The surface this nanobody covered on the MYB DNA-binding domain-containing protein was mostly helical: a patch of leucine and phenylalanine side chains, bordered by acidic residues and a lysine, and extending onto neighbouring loops. All structures and binding outcomes described here were computed predictions, not measurements.

The target sequence was: MPDPAPRPRGPKLKFTPEEDSLLVELKENKNLTWKQIADFFPGRTSGTLQVRYCTKLKAKATVWTDEAVQRLRNAIQDYENDRWRVIATKVGSGFSPAACREKAAEL

The starting nanobody was: DVQLVESGGGLVQAGGSLRLSCAASGFTVSSAAMYWGRQAPGKGREWVSGISRSGGRTYYASSVKGRFTISRDNAKNTLYLQMNNLKPEDTALYYCATAKLSDSGGARVTIYWGQGTQVTVSS

Predicted complex (target, then binder):
């Protein structure tokens, strides 16, 4: 028996940059399942989306140039400088970043 | 011509509510999955909520689940986002979007979105 053809034969739809961006967003940032993600991609199956993501879009081996490493160092520093301001915002009014940091050391 | 026009944004105090509308033309809202996205100042685009083509499934980003409700009115060809208990971090340009198969000249998927409507939540 020849191998089955699970879907119609014909030219496959090329992924666009907009589709790739949406696919990455739904998979990486929103934790949707492949079945759920497929609801937003007409003409794509969940299997096709999974293959595209895993082979083309998921982060691959990274080339860390000196410039890229410096950008990473700066981003980490910016985040650490802002950390307690962000935490205080989540706790609510009346709680300064310094107060939140001090109390957190006691937990 | 696929066209999406958002409305209903504005300035609201934290804890308040707004209902956004997305009037669609050039297609039937019940024939496509649709979603709301937002872009806050200085940040990238964020997918917020979606509704399946069949309308039987709705989806929400964790940051808005329980506070926002997506719906559509097929008779008015309009998508809605009811936003309750708004927070300052919800401040953003909100846009609706859809992906359509086959566009001018070829078999491909195109994502259409509107110009957006501004939502500003004061603390």
């Amino acid at each position: 028996m020849p191998d089955p053809a699970p879907r119609p034969r014909g030219p496959k739809l090329k992924f666009t940059p907009e589709e790739d961006s949406l696919l990455v967003e739904l998979k990486e940032n929103k934790n949707l399942t492949w079945k759920q993600i497929a609801d937003f991609f007409p003409g794509r199956t969940s299997g096709t989306l999974q293959v595209r993501y895993c082979t083309k879009l998921k982060a691959k081996a990274t080339v860390w140039t000196d410039e890229a490493v410096q950008r990473l160092r700066n981003a980490i520093q910016d985040y650490e400088n802002d950390r307690w301001r962000v935490i205080a915002t989540k706790v609510g009014s009346g709680f300064s970043p310094a107060a939140c940091r001090e109390k957190a050391a006691e937990l | 011509d696929v066209q999406l026009v958002e409305s209903g944004g504005g300035l609201v105090q934290a804890g308040g509510s707004l209902r956004l509308s997305c009037a669609a033309s050039g297609f039937t809202v019940s024939s496509a999955a649709m979603y709301w996205g937002r872009q806050a100042p200085g940040k990238g685009r964020e997918w917020v909520s979606g509704i399946s083509r069949s309308g039987g499934r709705t989806y929400y980003a964790s940051s808005v689940k329980g506070r926002f409700t997506i719906s559509r009115d097929n008779a008015k060809n309009t998508l809605y986002l009811q936003m309750n208990n708004l927070k300052p971090e919800d401040t953003a340009l909100y846009y609706c979007a859809t992906a359509k198969l086959s566009d001018s000249g070829g078999a491909r998927v195109t994502i259409y979105w509107g110009q957006g409507t501004q939502v500003t939540v004061s603390s």

Numbering runs sequentially along each chain, not by an antibody scheme. At the start, the binder's A33, Y35, W47 and Y59 surrounded target F40. Framework residue W47 also made backbone hydrogen bonds with target E25 and K30, and its neighbour E46 formed a salt bridge with K30. CDR2 faced target D39, while CDR3 lay over the target's P42 loop and reached L13, E18, E19 and L22.

The first candidate was G50K: predicted binding deteriorated sharply versus the starting design. G50, in CDR2, had only grazed target F40, and with lysine there the binder could not be placed reliably. Probably a long, charged side chain had no room beside that aromatic ring.

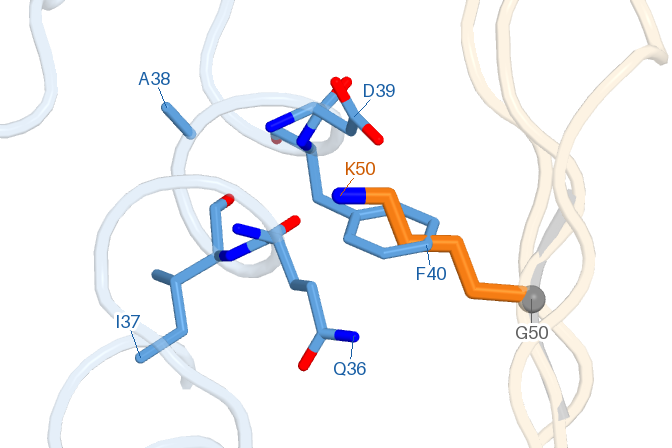
G50K laid onto the earlier pose near target D39 and F40, with the old residue gray, the new one orange and target residues blue. Dashes in these pictures mark polar contacts in a single prediction; only those that persist from model to model count as bonds in the text.

S52D+Y59F came back with a predicted loss of affinity. Binder S52 had rested against target D39, while Y59 had lain against Q36, D39 and F40 and hydrogen-bonded to D39. No dependable pose emerged. Placing a carboxylate beside D39 and removing the tyrosine hydroxyl could each have hurt, but the pair did not separate them.

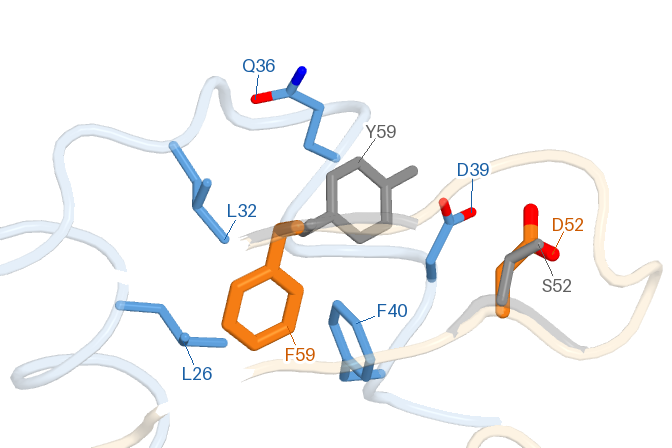
S52D+Y59F laid onto the earlier pose, with target Q36, D39 and F40.

Y35V+V109H was predicted to be strongly detrimental relative to the running best. Binder Y35 had touched target L22 and F40, and V109 had touched E19 and P42; the variant had no convincing placement. Valine may have left the hydrophobic patch poorly covered, or the bulkier, more polar histidine may have fitted badly against the loop.

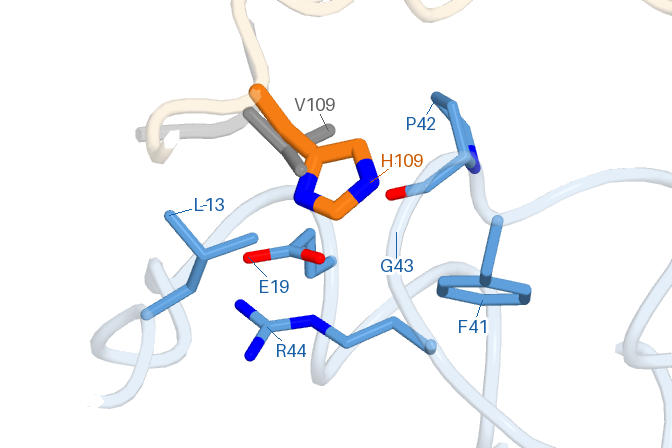
V109H laid onto the earlier pose, near target L13, E19 and P42.

With K100L+D103N, predicted binding improved, and this became the running best. Binder position 100 only brushed target P42 before and after, and position 103 made no lasting contact, so direct contacts did not explain the gain. Both CDR3 substitutions were carried forward. In this design, binder R57 formed a salt bridge with target D39, and Y59 also reached target L32.

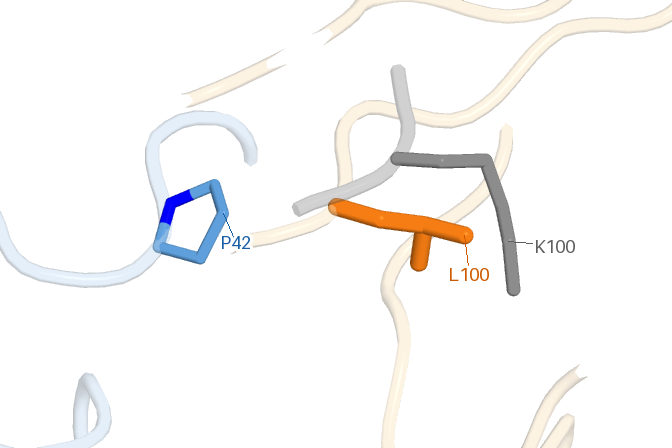
K100L beside target P42.

Y59R drew a prediction of a large affinity loss. The tyrosine had rested on target L32, Q36, D39 and F40, and the arginine variant could not be positioned with confidence. Although arginine might seem a natural partner for D39, its charge apparently could not replace a flat ring on this partly nonpolar surface.

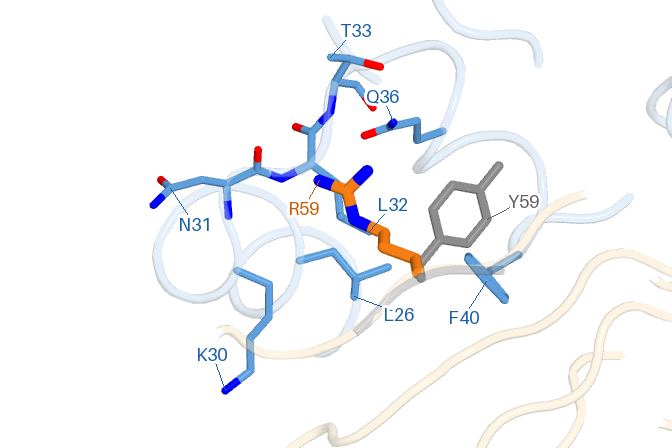
Y59R laid onto the earlier pose, among target L32, Q36 and F40.

Y35H+R57L was expected to bind much more weakly than the running best. It replaced both the binder's ring on target L22 and F40 and its salt bridge to D39, and yielded no trustworthy pose. Histidine is smaller and more polar than tyrosine, and leucine cannot pair with a carboxylate, so either could have contributed.

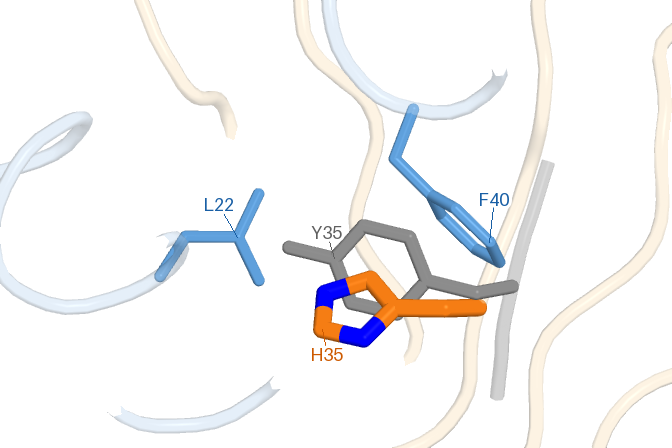
Y35H with target L22 and F40.

Next came Y59K: computed binding fell steeply versus the running best. The tyrosine's packing and its hydrogen bond to target D39 gave way to an uncertain pose. As with arginine, a flexible cation seemed a poor substitute for the ring beside target L32 and F40.

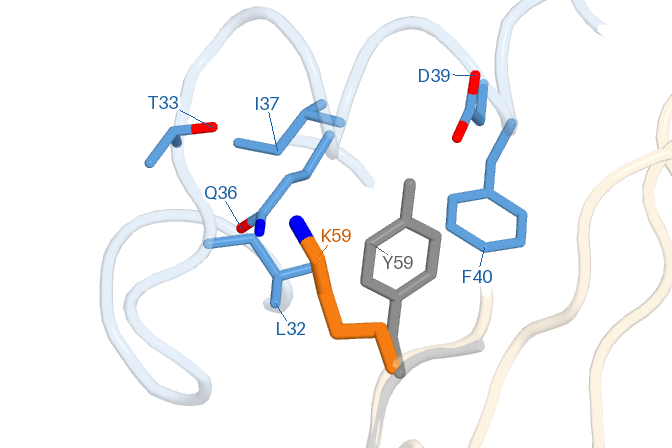
Y59K laid onto the earlier pose, near target L32, Q36, D39 and F40.

S52K was marked by a predicted drop in affinity. In the running best, the serine only skimmed target D39, whereas lysine lay against it, and binder W113 gained contact with target E18. However, target K30 lost its salt bridge to binder E46, along with its backbone hydrogen bond and packing with W47. The longer side chain may have eased the framework away from K30.

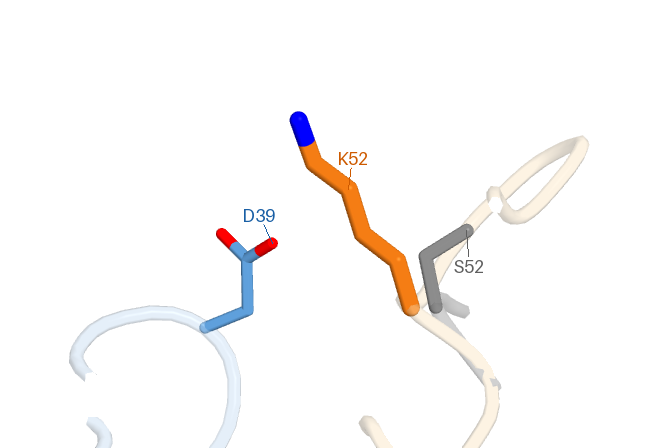
S52K beside target D39, with the old binder laid onto the new pose.

R57S was predicted to be detrimental relative to the running best. The salt bridge to target D39 disappeared, and serine made no persistent contact in its place. Binder W113 again picked up target E18, apparently without compensating. This single substitution suggested that arginine's reach and charge were useful here.

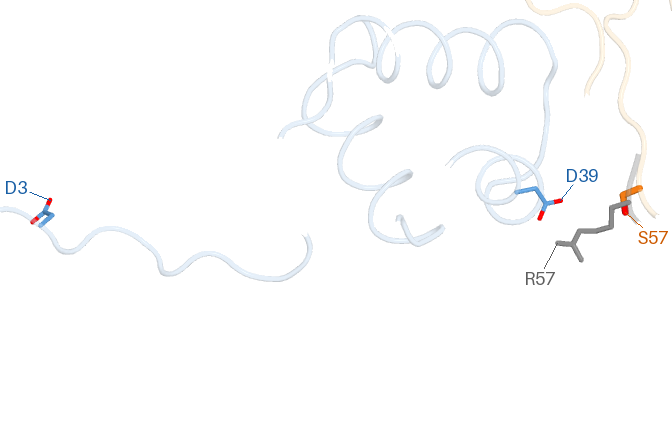
R57S with target D3 and D39.

For S52R+R53Q, modelled binding deteriorated versus the running best. Binder R52 turned a glancing contact with target D39 into packing and a salt bridge, while position 53 stayed disengaged. Binder R45 gained a hydrogen bond to target S21 and a salt bridge to E25, and I111 reached target E19. Yet the same K30 contacts were lost as with S52K, suggesting that they mattered more than the new ones.

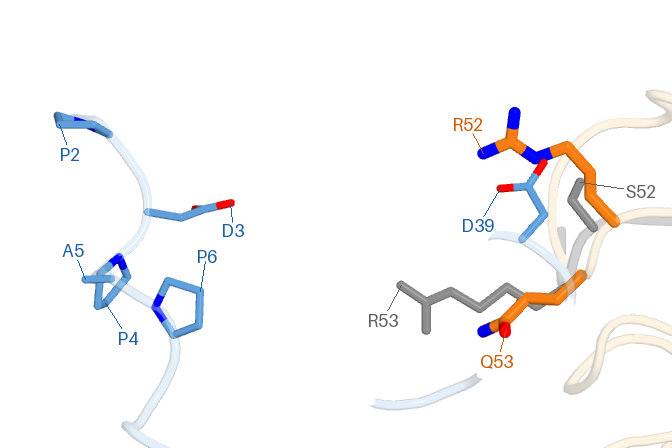
S52R+R53Q with target D39 and the stretch from P2 to P6.

S54N+Y59A registered a large predicted loss of affinity. Binder S54 had made no stable contact, whereas alanine removed the ring and hydroxyl that Y59 presented to the target. No reliable pose remained. Given the other results at position 59, that truncation was the likelier cause, though it was not tested alone.

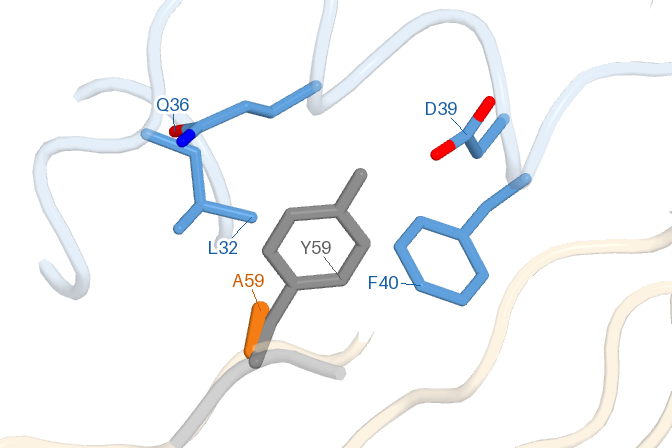
Y59A laid onto the earlier pose, facing target L32, Q36, D39 and F40.

L101Y+A107G was expected to weaken binding relative to the running best. Binder Y101 touched target L13 and P42 just as leucine had, and position 107 still only grazed L13. The contacts offered no explanation, although glycine may have made CDR3 more flexible.

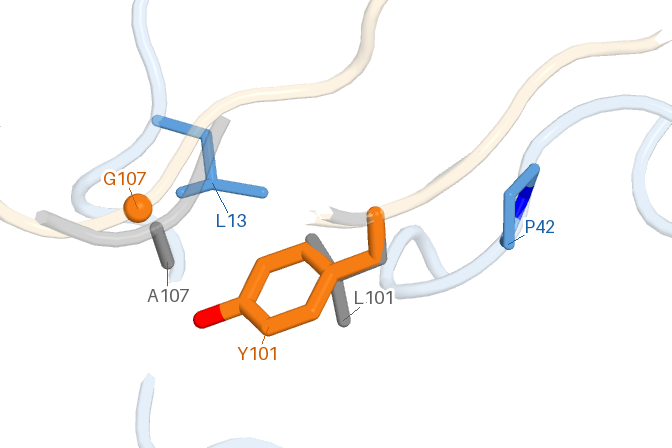
L101Y+A107G near target L13 and P42, with the old binder laid onto the new pose.

With Y59D, predicted binding deteriorated badly versus the running best. The binder could no longer be placed with any assurance. Aspartate lacks the ring that had covered target L32, Q36 and F40, and would bring a negative charge close to D39. Since positive replacements had also fared poorly, repulsion was unlikely to be the whole explanation.

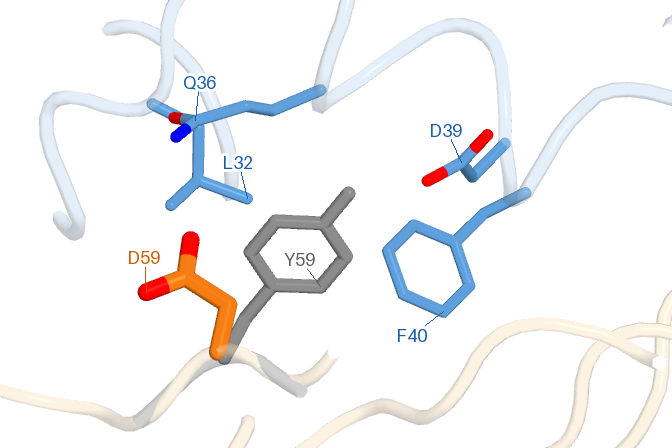
Y59D laid onto the earlier pose, beside target L32, Q36, D39 and F40.

A99L came back with a predicted affinity gain and was kept in the new running best. This CDR3 alanine had touched only target P42; leucine also reached L22 and F41, although binder I111 lost its contact with L22. The larger nonpolar side chain plausibly filled spare room between the target's helix and loop.

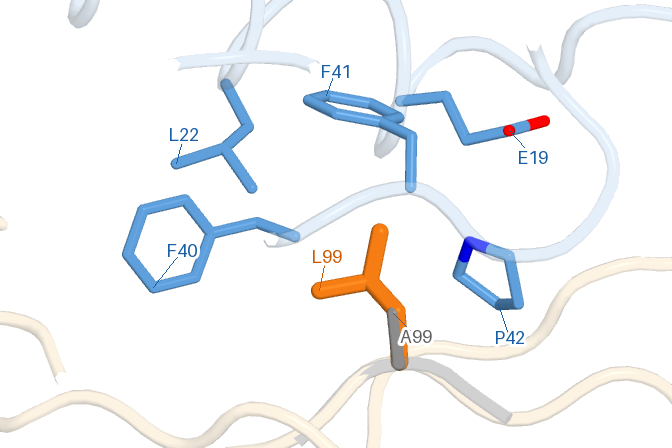
A99L among target L22, F41 and P42, with the old binder laid onto the new pose.

Y35W+I111L was predicted to be beneficial relative to the running best, and both substitutions were carried forward. Binder W35 retained target L22 but not F40, while L111 lay against E18 as isoleucine had. Elsewhere, binder S52 settled against target D39, W47 lost target L32, and L99 lost target L22. The broad indole may have covered L22 better, but the contacts did not clearly account for the gain, and neither substitution was isolated.

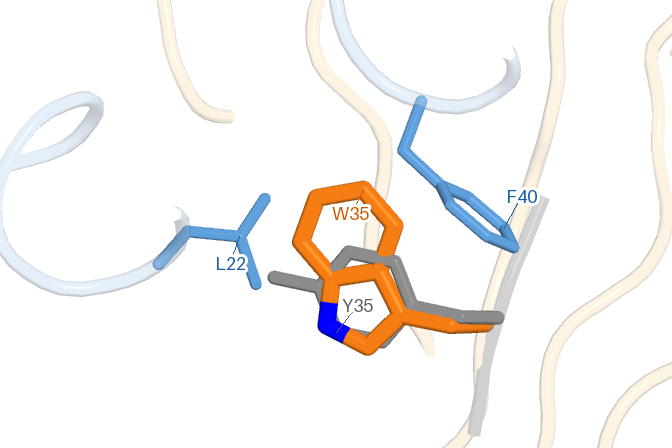
Y35W with target L22 and F40.

R57Y brought a large predicted loss of affinity against the running best. Tyrosine exchanged the salt bridge with target D39 for packing on Q36, D39 and F40, and the pose shifted. Binder W35 gained target L26 and F40, and W47 moved from L26 to L22. Meanwhile, binder E46 lost its salt bridge to target K30, and W47 its backbone hydrogen bond to E25. The added packing apparently did not repay the broken polar interactions.

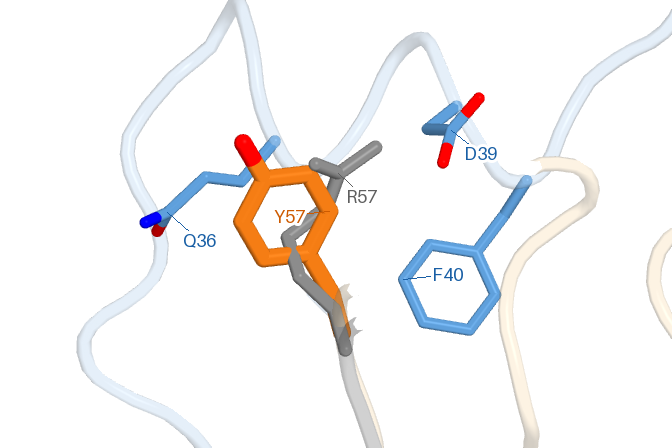
R57Y near target Q36, D39 and F40, with the old binder laid onto the new pose.

The best design overall carried Y35W+A99L+K100L+D103N+I111L. It was predicted to bind far better than the start, with moderate confidence in its modelled interface.

Its sequence was: DVQLVESGGGLVQAGGSLRLSCAASGFTVSSAAMWWGRQAPGKGREWVSGISRSGGRTYYASSVKGRFTISRDNAKNTLYLQMNNLKPEDTALYYCATLLLSNSGGARVTLYWGQGTQVTVSS

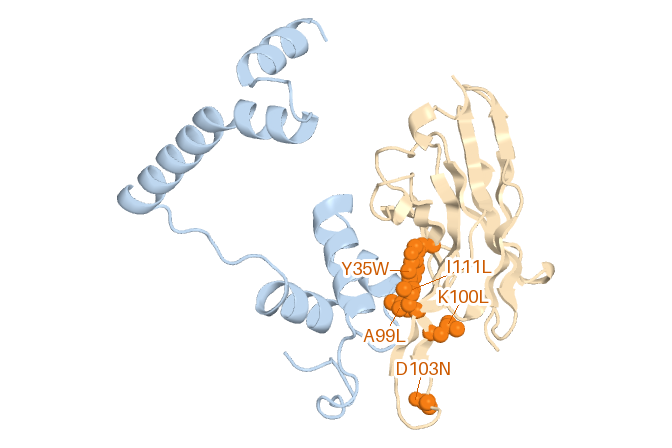
The final complex, with the target pale blue, the binder pale orange and side chains that differ from the start as orange spheres.

Against this target, the predictions favored nonpolar packing held in place by polar contacts at its edges. In CDR2, that meant tyrosine at binder position 59, lying on target Q36 and F40 and hydrogen-bonding to D39, and arginine at 57 pairing with D39. In the framework, they favored poses that kept E46 and W47 engaged with target K30 and W47 with E25, though neither binder residue was itself substituted. Leucine suited position 99, against target F41 and P42. The best design also had a large aromatic at 35 over target L22 and aliphatic residues at 101, 109 and 111, preferences that rested only on paired substitutions.

The predictions argued against replacing binder Y59 or R57, and against long, charged side chains at the small positions 50 and 52. Extra contacts with target D39 did not improve predicted binding when they came at the expense of the framework's hold on K30.